# Fitting a nanobody to a charged helix and strand edge of MutT

How does a binder cover a hydrophobic patch when charges of both signs surround it? That is the problem posed by this site on the DNA mismatch repair protein MutT from Rhizobiaceae. A helix presents leucines and a methionine among acidic and basic side chains, and a neighbouring strand offers its backbone for hydrogen bonding.

Target sequence: MNSAFKPQNDMAGWPPENTVFPVARIDLKVITGDHPFHLNEAAAAQENWKREIASNPALYDGRMIFQHRLEVSEQAVAGEGYVTPFSTFMWWRKHRERGGGFHVFAFPVAVSSDGAIIAIRMAQHTANPGQVYCAAGSMDENDIVDNRCDVEGNMRREVLEETGLDLDVAVAEPGYYATHANRSVTLFRIFRFPWTADEMLEKIRAHMLVDEEKEIDGAVAIRSADPTAHRYSSAMPPILAWFFARAEQL

Starting nanobody (VHH): EVQLVESGGGLVQPGGSLTLSCAASGFTSNNFAMAWYRQAPGKKRELVAGIDSSGSAKYMDSVKGRFTISRDNAKNSVYLQMNSLRAEDTAVYYCAAYDEDGDELRDYWGQGTLVTVSS

Co-folded model of the target and the binder:
């Protein structure tokens, strides 16, 4: 195999998969030009895109930030990403084991005053239909500040757009955490809201009444680490296990 | 099992009026919010009006002053009174409900009723 993809060497020193670890610094640079995976795979990505939109015509081939090089440790999550067609990302996502890139998501972990994690259920027309996770979306060109991903800004925008919740109302716990699996890194930060889970679900319901885009089908209050309680995205179970084990100690 | 059944659609002349009805059943309480959406041919589905369990209503700008949403909690029904109808109001109208039951908020949809505004 003489592809541009060298999976095992490009994750040397990363913490174990599906563990949660603190992250001291985030530095996700955005590089001008085309992602190397896109340069090598654009034709295959377009063939796959035809199949993707045949099964889900509502999908949109937008532009997102897709990582090429990524270093992951407790000292930093630091990377080089490119503005890339979503179709290329979808093709890469189908064959992650081949390497050639990494995905970074940022989860604002919204916590109610009575200790529940508030998650959304994605609408059927989205790229992750029916999945349950923290309100989040791909970083895109709107998240670039000084040639870097504005992770906090992305979290604020996506939460507000999807749920109507304003992260500025919450008290943010200090620092970021991460977990990773299958060449995807989920950065997260805990935001403690002054409302009970019931009150937060009511606020999301009020947003859904006026939301023209309607990216979610609902929301859930999560009170346990049971990984089978909902159709969780793969990043959720490690975060839930970590969060609720920590809560029992407090 | 939650069900929403719309009725009252039909053909009407510009400037005319229609009342849409949506009967909800299968909810464990009347503590759900309801809304009307519409979808014109070739366009995305859009919110028209919403009403919460207390009767507080909200409207998209293009229908304010012409449409009124109301609910009758005793009948678990929501209504959309549409006045001063215009050709651009032609669409399939869908009833939706948003219900919080325990730790979960879900949406529910009816099958739609057609409103055609033409001379």
């Amino acid at each position: 195999m003489n592809s541009a993809f060298k999976p095992q060497n490009d994750m040397a020193g990363w913490p174990p998969e599906n563990t949660v670890f603190p992250v001291a610094r985030i530095d996700l640079k955005v590089i001008t030009g085309d992602h190397p995976f896109h340069l090598n795979e654009a034709a295959a990505a377009q063939e796959n895109w035809k199949r993707e939109i045949a099964s889900n015509p509502a999908l949109y081939d937008g532009r997102m930030i897709f990582q090429h090089r990524l270093e992951v440790s407790e000292q930093a999550v630091a990377g080089e990403g490119y503005v890339t067609p979503f179709s290329t990302f979808m093709w890469w996502r189908k064959h992650r084991e081949r390497g050639g890139g990494f995905h970074v998501f940022a989860f604002p972990v919204a916590v109610s005053s009575d200790g529940a994690i508030i998650a959304i259920r994605m609408a059927q027309h989205t790229a992750n239909p029916g999945q349950v996770y923290c309100a989040a979306g791909s970083m895109d060109e709107n998240d670039i500040v000084d040639n870097r991903c504005d992770v906090e800004g992305n979290m604020r925008r996506e939460v507000l757009e999807e749920t109507g919740l304003d992260l500025d109302v919450a008290v943010a716990e200090p620092g970021y955490y991460a977990t990773h699996a299958n060449r995807s890194v989920t950065l997260f930060r805990i935001f403690r809201f002054p409302w009970t889970a019931d009150e937060m679900l009511e606020k999301i319901r009020a947003h859904m009444l006026v939301d023209e885009e309607k990216e979610i089908d609902g929301a859930v209050a999560i009170r346990s680490a049971d990984p089978t309680a909902h159709r969780y995205s793969s990043a959720m179970p490690p975060i839930l296990a970590w969060f609720f084990a920590r809560a029992e100690q407090l | 099992e939650v069900q929403l059944v719309e009725s009252g659609g039909g053909l009407v002349q510009p400037g005319g009026s229609l009342t849409l009805s949506c009967a909800a059943s299968g909810f464990t309480s009347n503590n759900f919010a309801m809304a009307w959406y519409r979808q014109a041919p070739g366009k995305k589905r859009e919110l028209v009006a919403g009403i919460d369990s207390s009767g507080s209503a909200k409207y998209m700008d293009s229908v304010k002053g012409r449409f009124t949403i109301s609910r009758d909690n005793a009948k678990n029904s929501v209504y959309l009174q549409m006045n001063s109808l215009r050709a651009e109001d032609t669409a399939v109208y869908y009833c939706a409900a948003y219900d919080e039951d325990g730790d979960e908020l879900r949406d529910y949809w009816g099958q739609g009723t057609l409103v055609t505004v033409s001379s």

Every structure and every change in binding described here is a prediction, and none is a measurement. Numbering runs sequentially along each chain rather than by an antibody scheme. Each variant is made from the current lead, initially the starting nanobody, and compared with it.

## CDR2 and the strand-facing stretch of CDR3

What happens with G to K at position 50 and D to H at position 107? The binder's G50, in CDR2, only grazes target L209. Its D107, in CDR3, forms a salt bridge with target K214 and pairs backbones with target D217.

Result: The variant is predicted to bind far worse, with no reliable placement on the target. Crowding at 50 or loss of the salt bridge could be responsible.

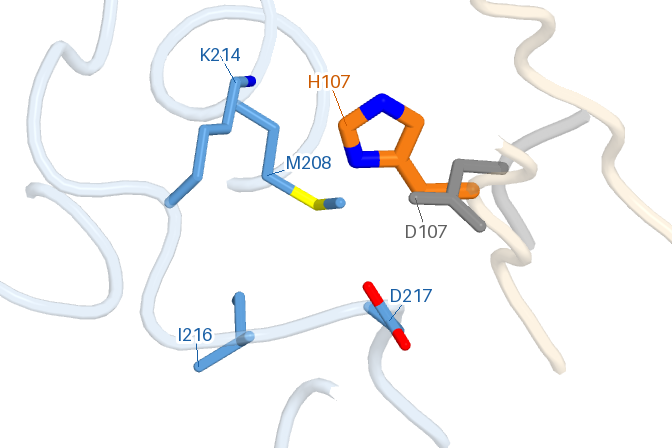
D to H at position 107, with the old side chain gray, the new one orange and target residues including K214 and D217 blue. Here and below, any dashes link polar atoms that lie close in one sampled model; some don't hold up in repeat predictions, and the text doesn't count them.

What about D to V at position 103? This CDR3 aspartate pairs backbones with target A221 and forms a salt bridge with target R223, though it also lies near the target's acidic D198.

Result: The substitution is predicted to impair binding severely, and the pose becomes uncertain. The attraction to R223 probably outweighs any repulsion from D198.

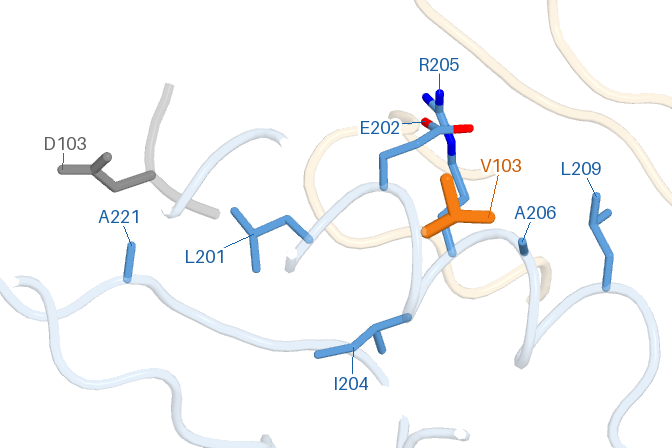
D to V at position 103, laid onto the lead's pose, with target L201, R205 and A221.

How does K to I at position 58 fare? This CDR2 lysine rests against target V210.

Result: It is predicted to bind much worse, and no dependable complex emerges. Isoleucine would seem a reasonable neighbour for valine, so the contacts do not explain this.

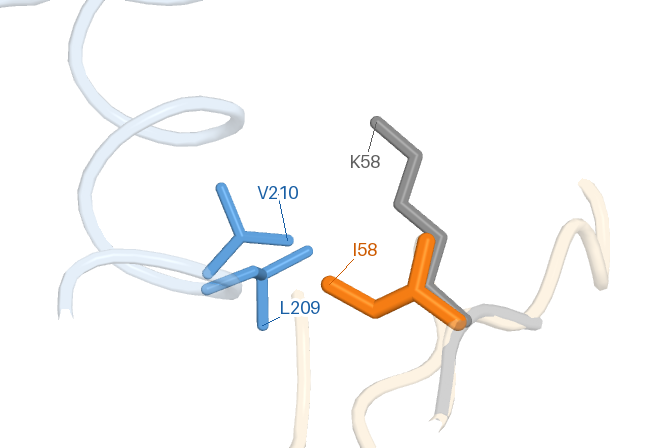
K to I at position 58, laid onto the lead's pose, with target L209 and V210.

What does E to L at position 104 do? The binder's glutamate both pairs with the charge of target R121 and lies against target V220.

Result: Binding is predicted to be far worse, with no trustworthy pose. Leucine could offer V220 a nonpolar surface but cannot form the salt bridge, which is the likely loss.

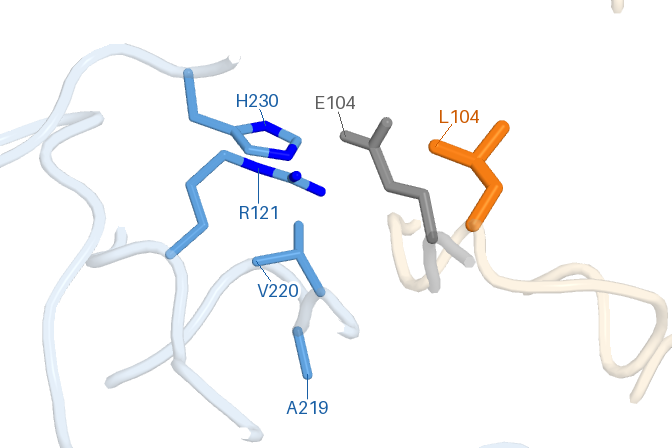
E to L at position 104, laid onto the lead's pose, with target R121 and V220.

What if D to I at position 103 accompanies R to D at position 106? The binder's D103 pairs with target R223, while its R106 sits near another positive charge, target R121.

Result: The pair is predicted to impair binding greatly, leaving the contacts uncertain. Any relief of repulsion at 106 may be swamped by the loss of the acid at 103.

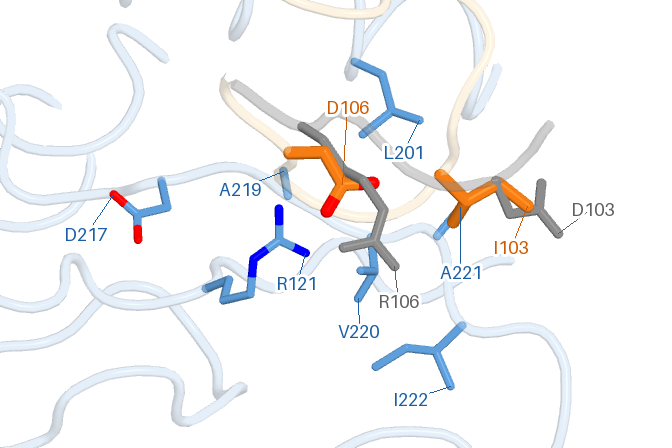
D to I at position 103 and R to D at position 106, laid onto the lead's pose, with target R121 and A221.

## Where CDR3 meets the helix

What follows from Y to W at position 98 with D to W at position 103? The binder's Y98 lies across R205, M208 and L209 of the target helix, and its D103 reaches target A221 and R223.

Result: This variant is predicted to bind far worse and cannot be placed with confidence. Added bulk and the missing charge are both plausible causes.

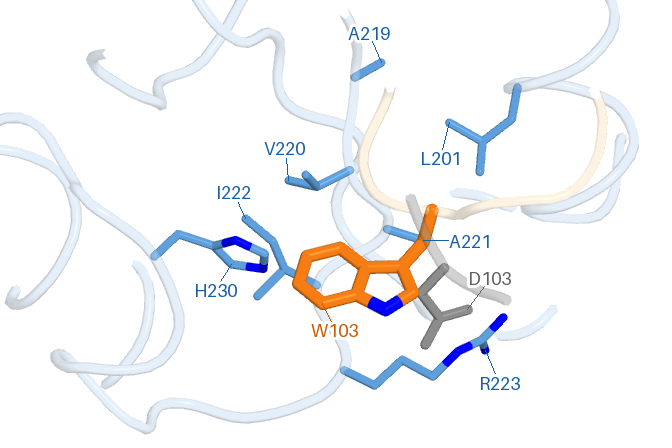
D to W at position 103, laid onto the lead's pose, with target A221, R223 and H230.

And E to N at position 100? This CDR3 glutamate touches target L201, close to the target acids D198 and E202.

Result: The substitution is predicted to improve binding greatly, and this variant becomes the current lead. N100 keeps the L201 contact and hydrogen bonds to both acids, while binder Y98 gains a backbone hydrogen bond to target R205. A neutral amide apparently turns repulsion into attraction.

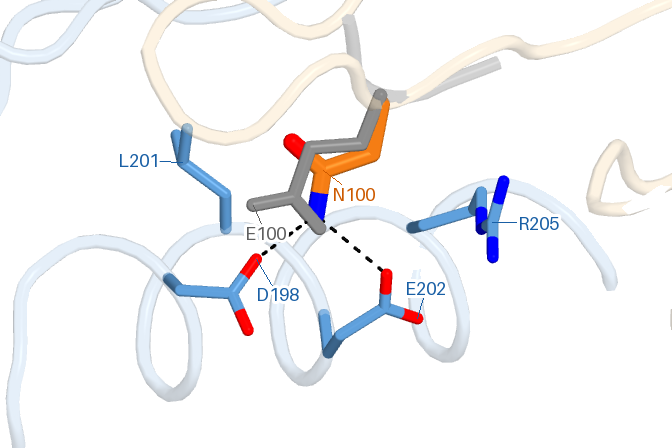
E to N at position 100, with target D198, L201 and E202.

What comes of N to I at position 100 with L to G at position 105? The binder's N100 bonds to those two acids. Its L105 nestles among target I204, R205 and M208 and pairs backbones with target A219.

Result: The variant is predicted to bind much worse, without a credible pose. The isoleucine side chain cannot hydrogen bond, and glycine removes hydrophobic bulk and loosens the loop. Either could account for the loss.

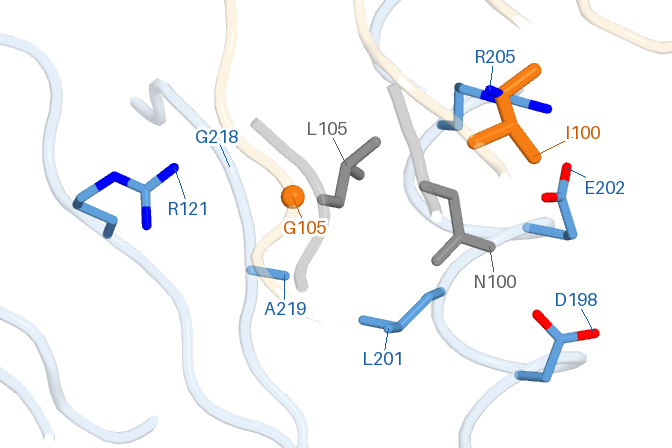
N to I at position 100 and L to G at position 105, laid onto the lead's pose, with target D198, E202, R205 and A219.

How about Y to F at position 98 with D to G at position 103? In the current lead, Y98 touches target R205, M208, L209 and K214, and D103 still pairs with target R223.

Result: Together they are predicted to impair binding sharply. F98 keeps the tyrosine's contacts, and G103 keeps the backbone bond to target A221 but loses the salt bridge. That suggests 103 as the cause, although the variant does not isolate it.

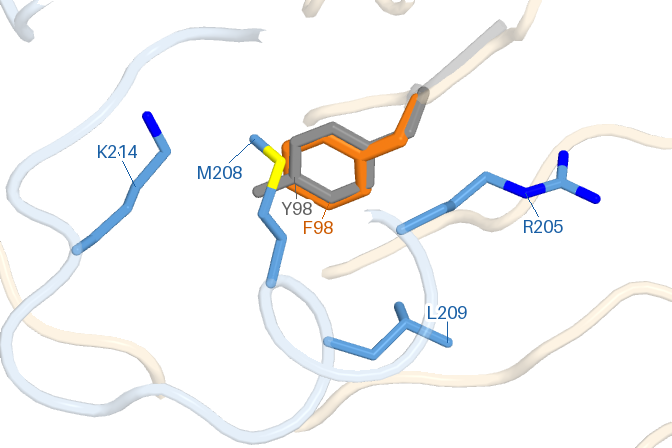
Y to F at position 98, with target R205, M208, L209 and K214.

What do D to P at position 52 and N to Y at position 100 do together? The binder's D52, in CDR2, hardly reaches target L209, and its N100 bonds to target D198 and E202.

Result: Predicted binding is about unchanged, and the current lead stays. P52 settles against L209, while Y100 bonds to E202 and touches target L201 and R205. These gains may be offset as binder Y98 leaves target K214 and binder L105 leaves target M208.

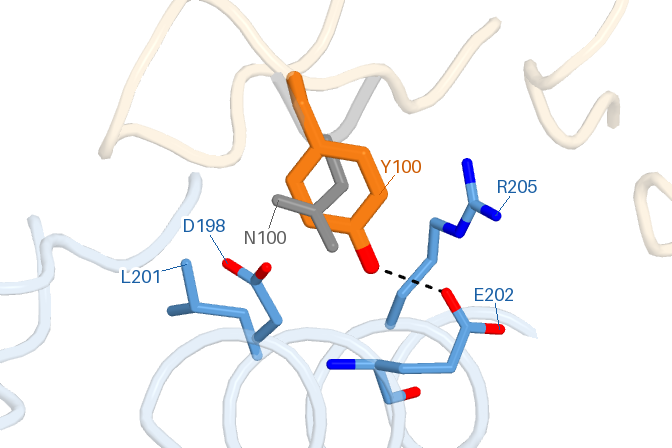
N to Y at position 100, with target L201, E202 and R205.

What does Y to W at position 98 do alone? The tyrosine covers target R205, M208, L209 and K214.

Result: It is predicted to bind far worse. W98 retains the helix contacts but loses K214, and binder A33 parts from target L209. The larger ring may fit poorly, though such modest contact changes hardly explain so large an effect.

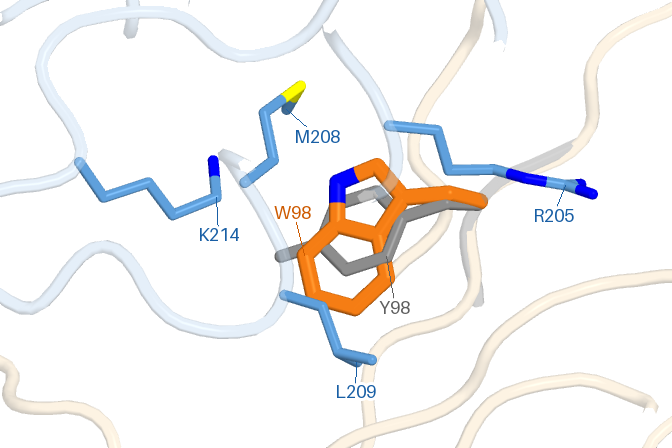
Y to W at position 98, with target R205, M208, L209 and K214.

## The charged rim and CDR1

What is the effect of D to Y at position 107? The binder's aspartate pairs with the charge of target K214 and the backbone of target D217.

Result: The substitution is predicted to impair binding severely, and no reliable pose remains. The lost charge, the bulky ring or both may be at fault.

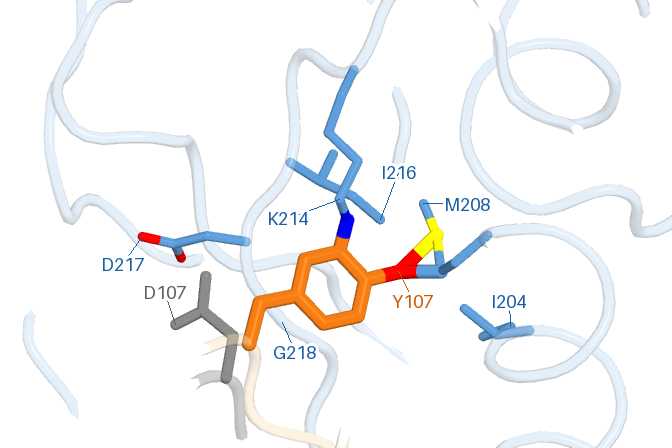
D to Y at position 107, with target M208, K214 and D217.

What about F to I at position 32 with D to E at position 103? The binder's F32, in CDR1, only brushes target R205, while its D103 holds target A221 and R223.

Result: This variant is predicted to bind better, and both substitutions enter the current lead. I32 remains peripheral. E103 keeps the backbone bond and salt bridge and now also lies against R223, while binder Y98 loses contact with target K214. The longer acid may fit better, but an indirect contribution from I32 is possible.

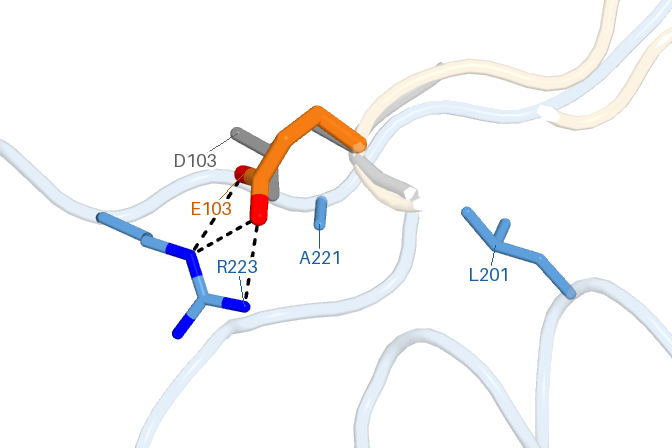
D to E at position 103, with target L201, A221 and R223.

What happens with A to E at position 33 plus K to I at position 58? The binder's A33 touches target R205 and L209, and its K58 touches target V210.

Result: The pair is predicted to improve binding and is carried forward in the current lead. E33 forms a salt bridge with R205, and I58 meets L209. Binder N31 gains a hydrogen bond to target E202, and binder Y37 gains one to the L209 backbone, while the losses include binder D107's salt bridge with target K214. Since I58 alone is unfavorable in the starting design, its effect may depend on context, or E33 may outweigh it.

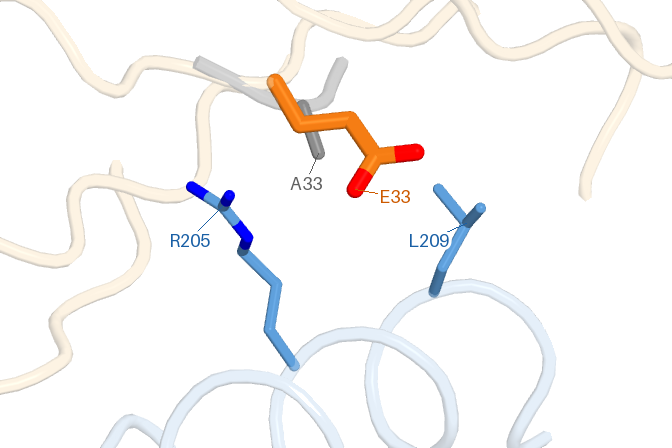
A to E at position 33, with target R205 and L209.

How does D to L at position 107 fare? The aspartate now rests on target M208 and D217, still pairing backbones with D217 despite their like charges.

Result: The variant is predicted to bind about equally well and is not kept. L107 preserves the packing and backbone bond. With the K214 salt bridge already absent, the charge here seems dispensable.

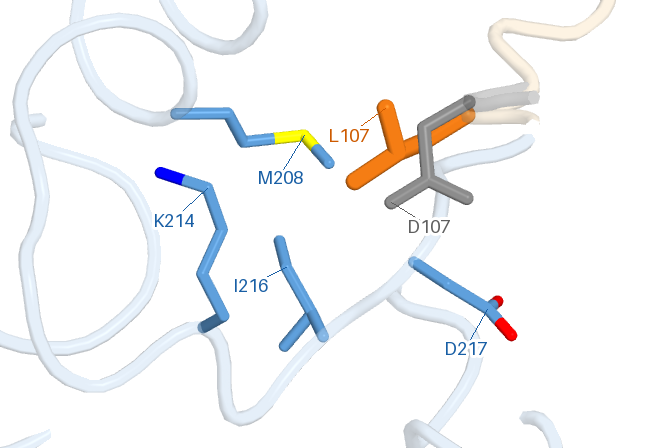
D to L at position 107, with target M208, K214 and D217.

What follows from E to Y at position 33 and N to Y at position 100? The binder's E33 pairs with target R205, and its N100 bonds to target D198 and E202.

Result: This combination is predicted to bind worse. Y33 touches target R205 and L209 without a salt bridge, Y100 bonds to only one acid, D198, and binder N31 loses its hydrogen bonds to E202 and R205. Tyrosine at 100 is tolerated in an earlier pairing, so the change at 33 is the likelier cause.

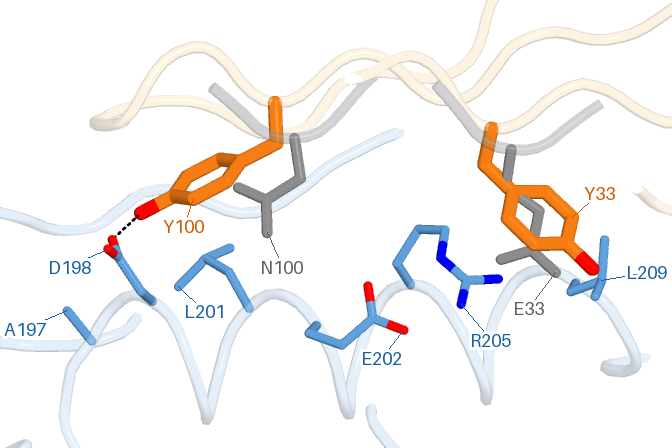
E to Y at position 33 and N to Y at position 100, with target D198, E202, R205 and L209.

And E to R at position 33 with L to Q at position 105? The binder's E33 pairs with target R205, and its L105 sits among target I204, R205 and M208.

Result: The pair is predicted to impair binding greatly, with no dependable pose. Arginine probably repels R205, and glutamine brings a polar group into a largely nonpolar recess, but their effects cannot be separated.

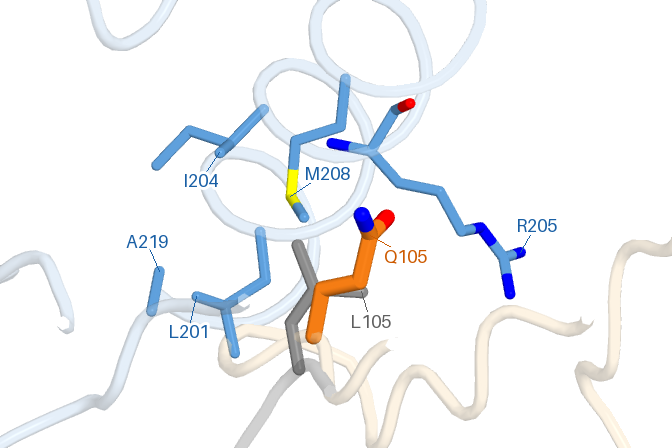
L to Q at position 105, laid onto the lead's pose, with target I204, R205 and M208.

## The whole interface

The best design carries I32, E33, I58, N100 and E103, and is predicted to bind far better than the starting nanobody.

Its sequence: EVQLVESGGGLVQPGGSLTLSCAASGFTSNNIEMAWYRQAPGKKRELVAGIDSSGSAIYMDSVKGRFTISRDNAKNSVYLQMNSLRAEDTAVYYCAAYDNDGEELRDYWGQGTLVTVSS

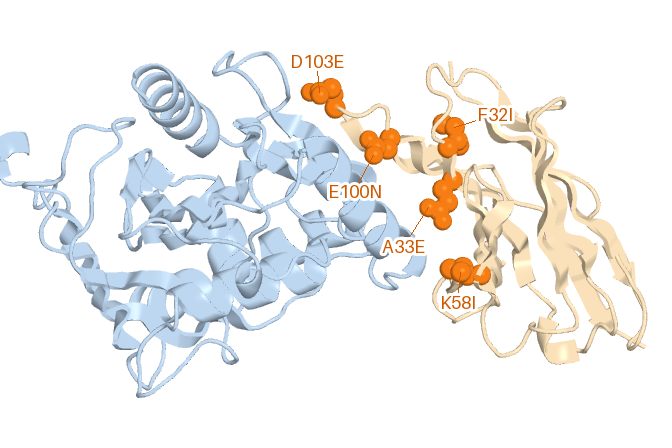
The final complex, with the target pale blue, the binder pale orange and side chains that differ from the start as orange spheres.

What, then, does this target want? The predictions favor a CDR3 whose backbone at 103, 105 and 107 pairs with target A221, A219 and D217. They favor acids at binder positions 103 and 104, facing target R223 and R121, and a neutral hydrogen bond donor at 100, beside target D198 and E202. Single substitutions support each of those side chain preferences. Paired substitutions also suggest an acid at 33 for target R205 and a hydrophobic leucine at 105 against the helix.

At binder position 98, the predictions favor tyrosine over the larger tryptophan. Position 107 accepts leucine once its salt bridge is gone, whereas tyrosine is strongly disfavored in a design that still has that bridge. Isoleucine at 58 is supported only in company with the other changes. Above all, the predictions argue against removing the acids that meet the target's arginines, or placing an acid beside the acidic end of its helix.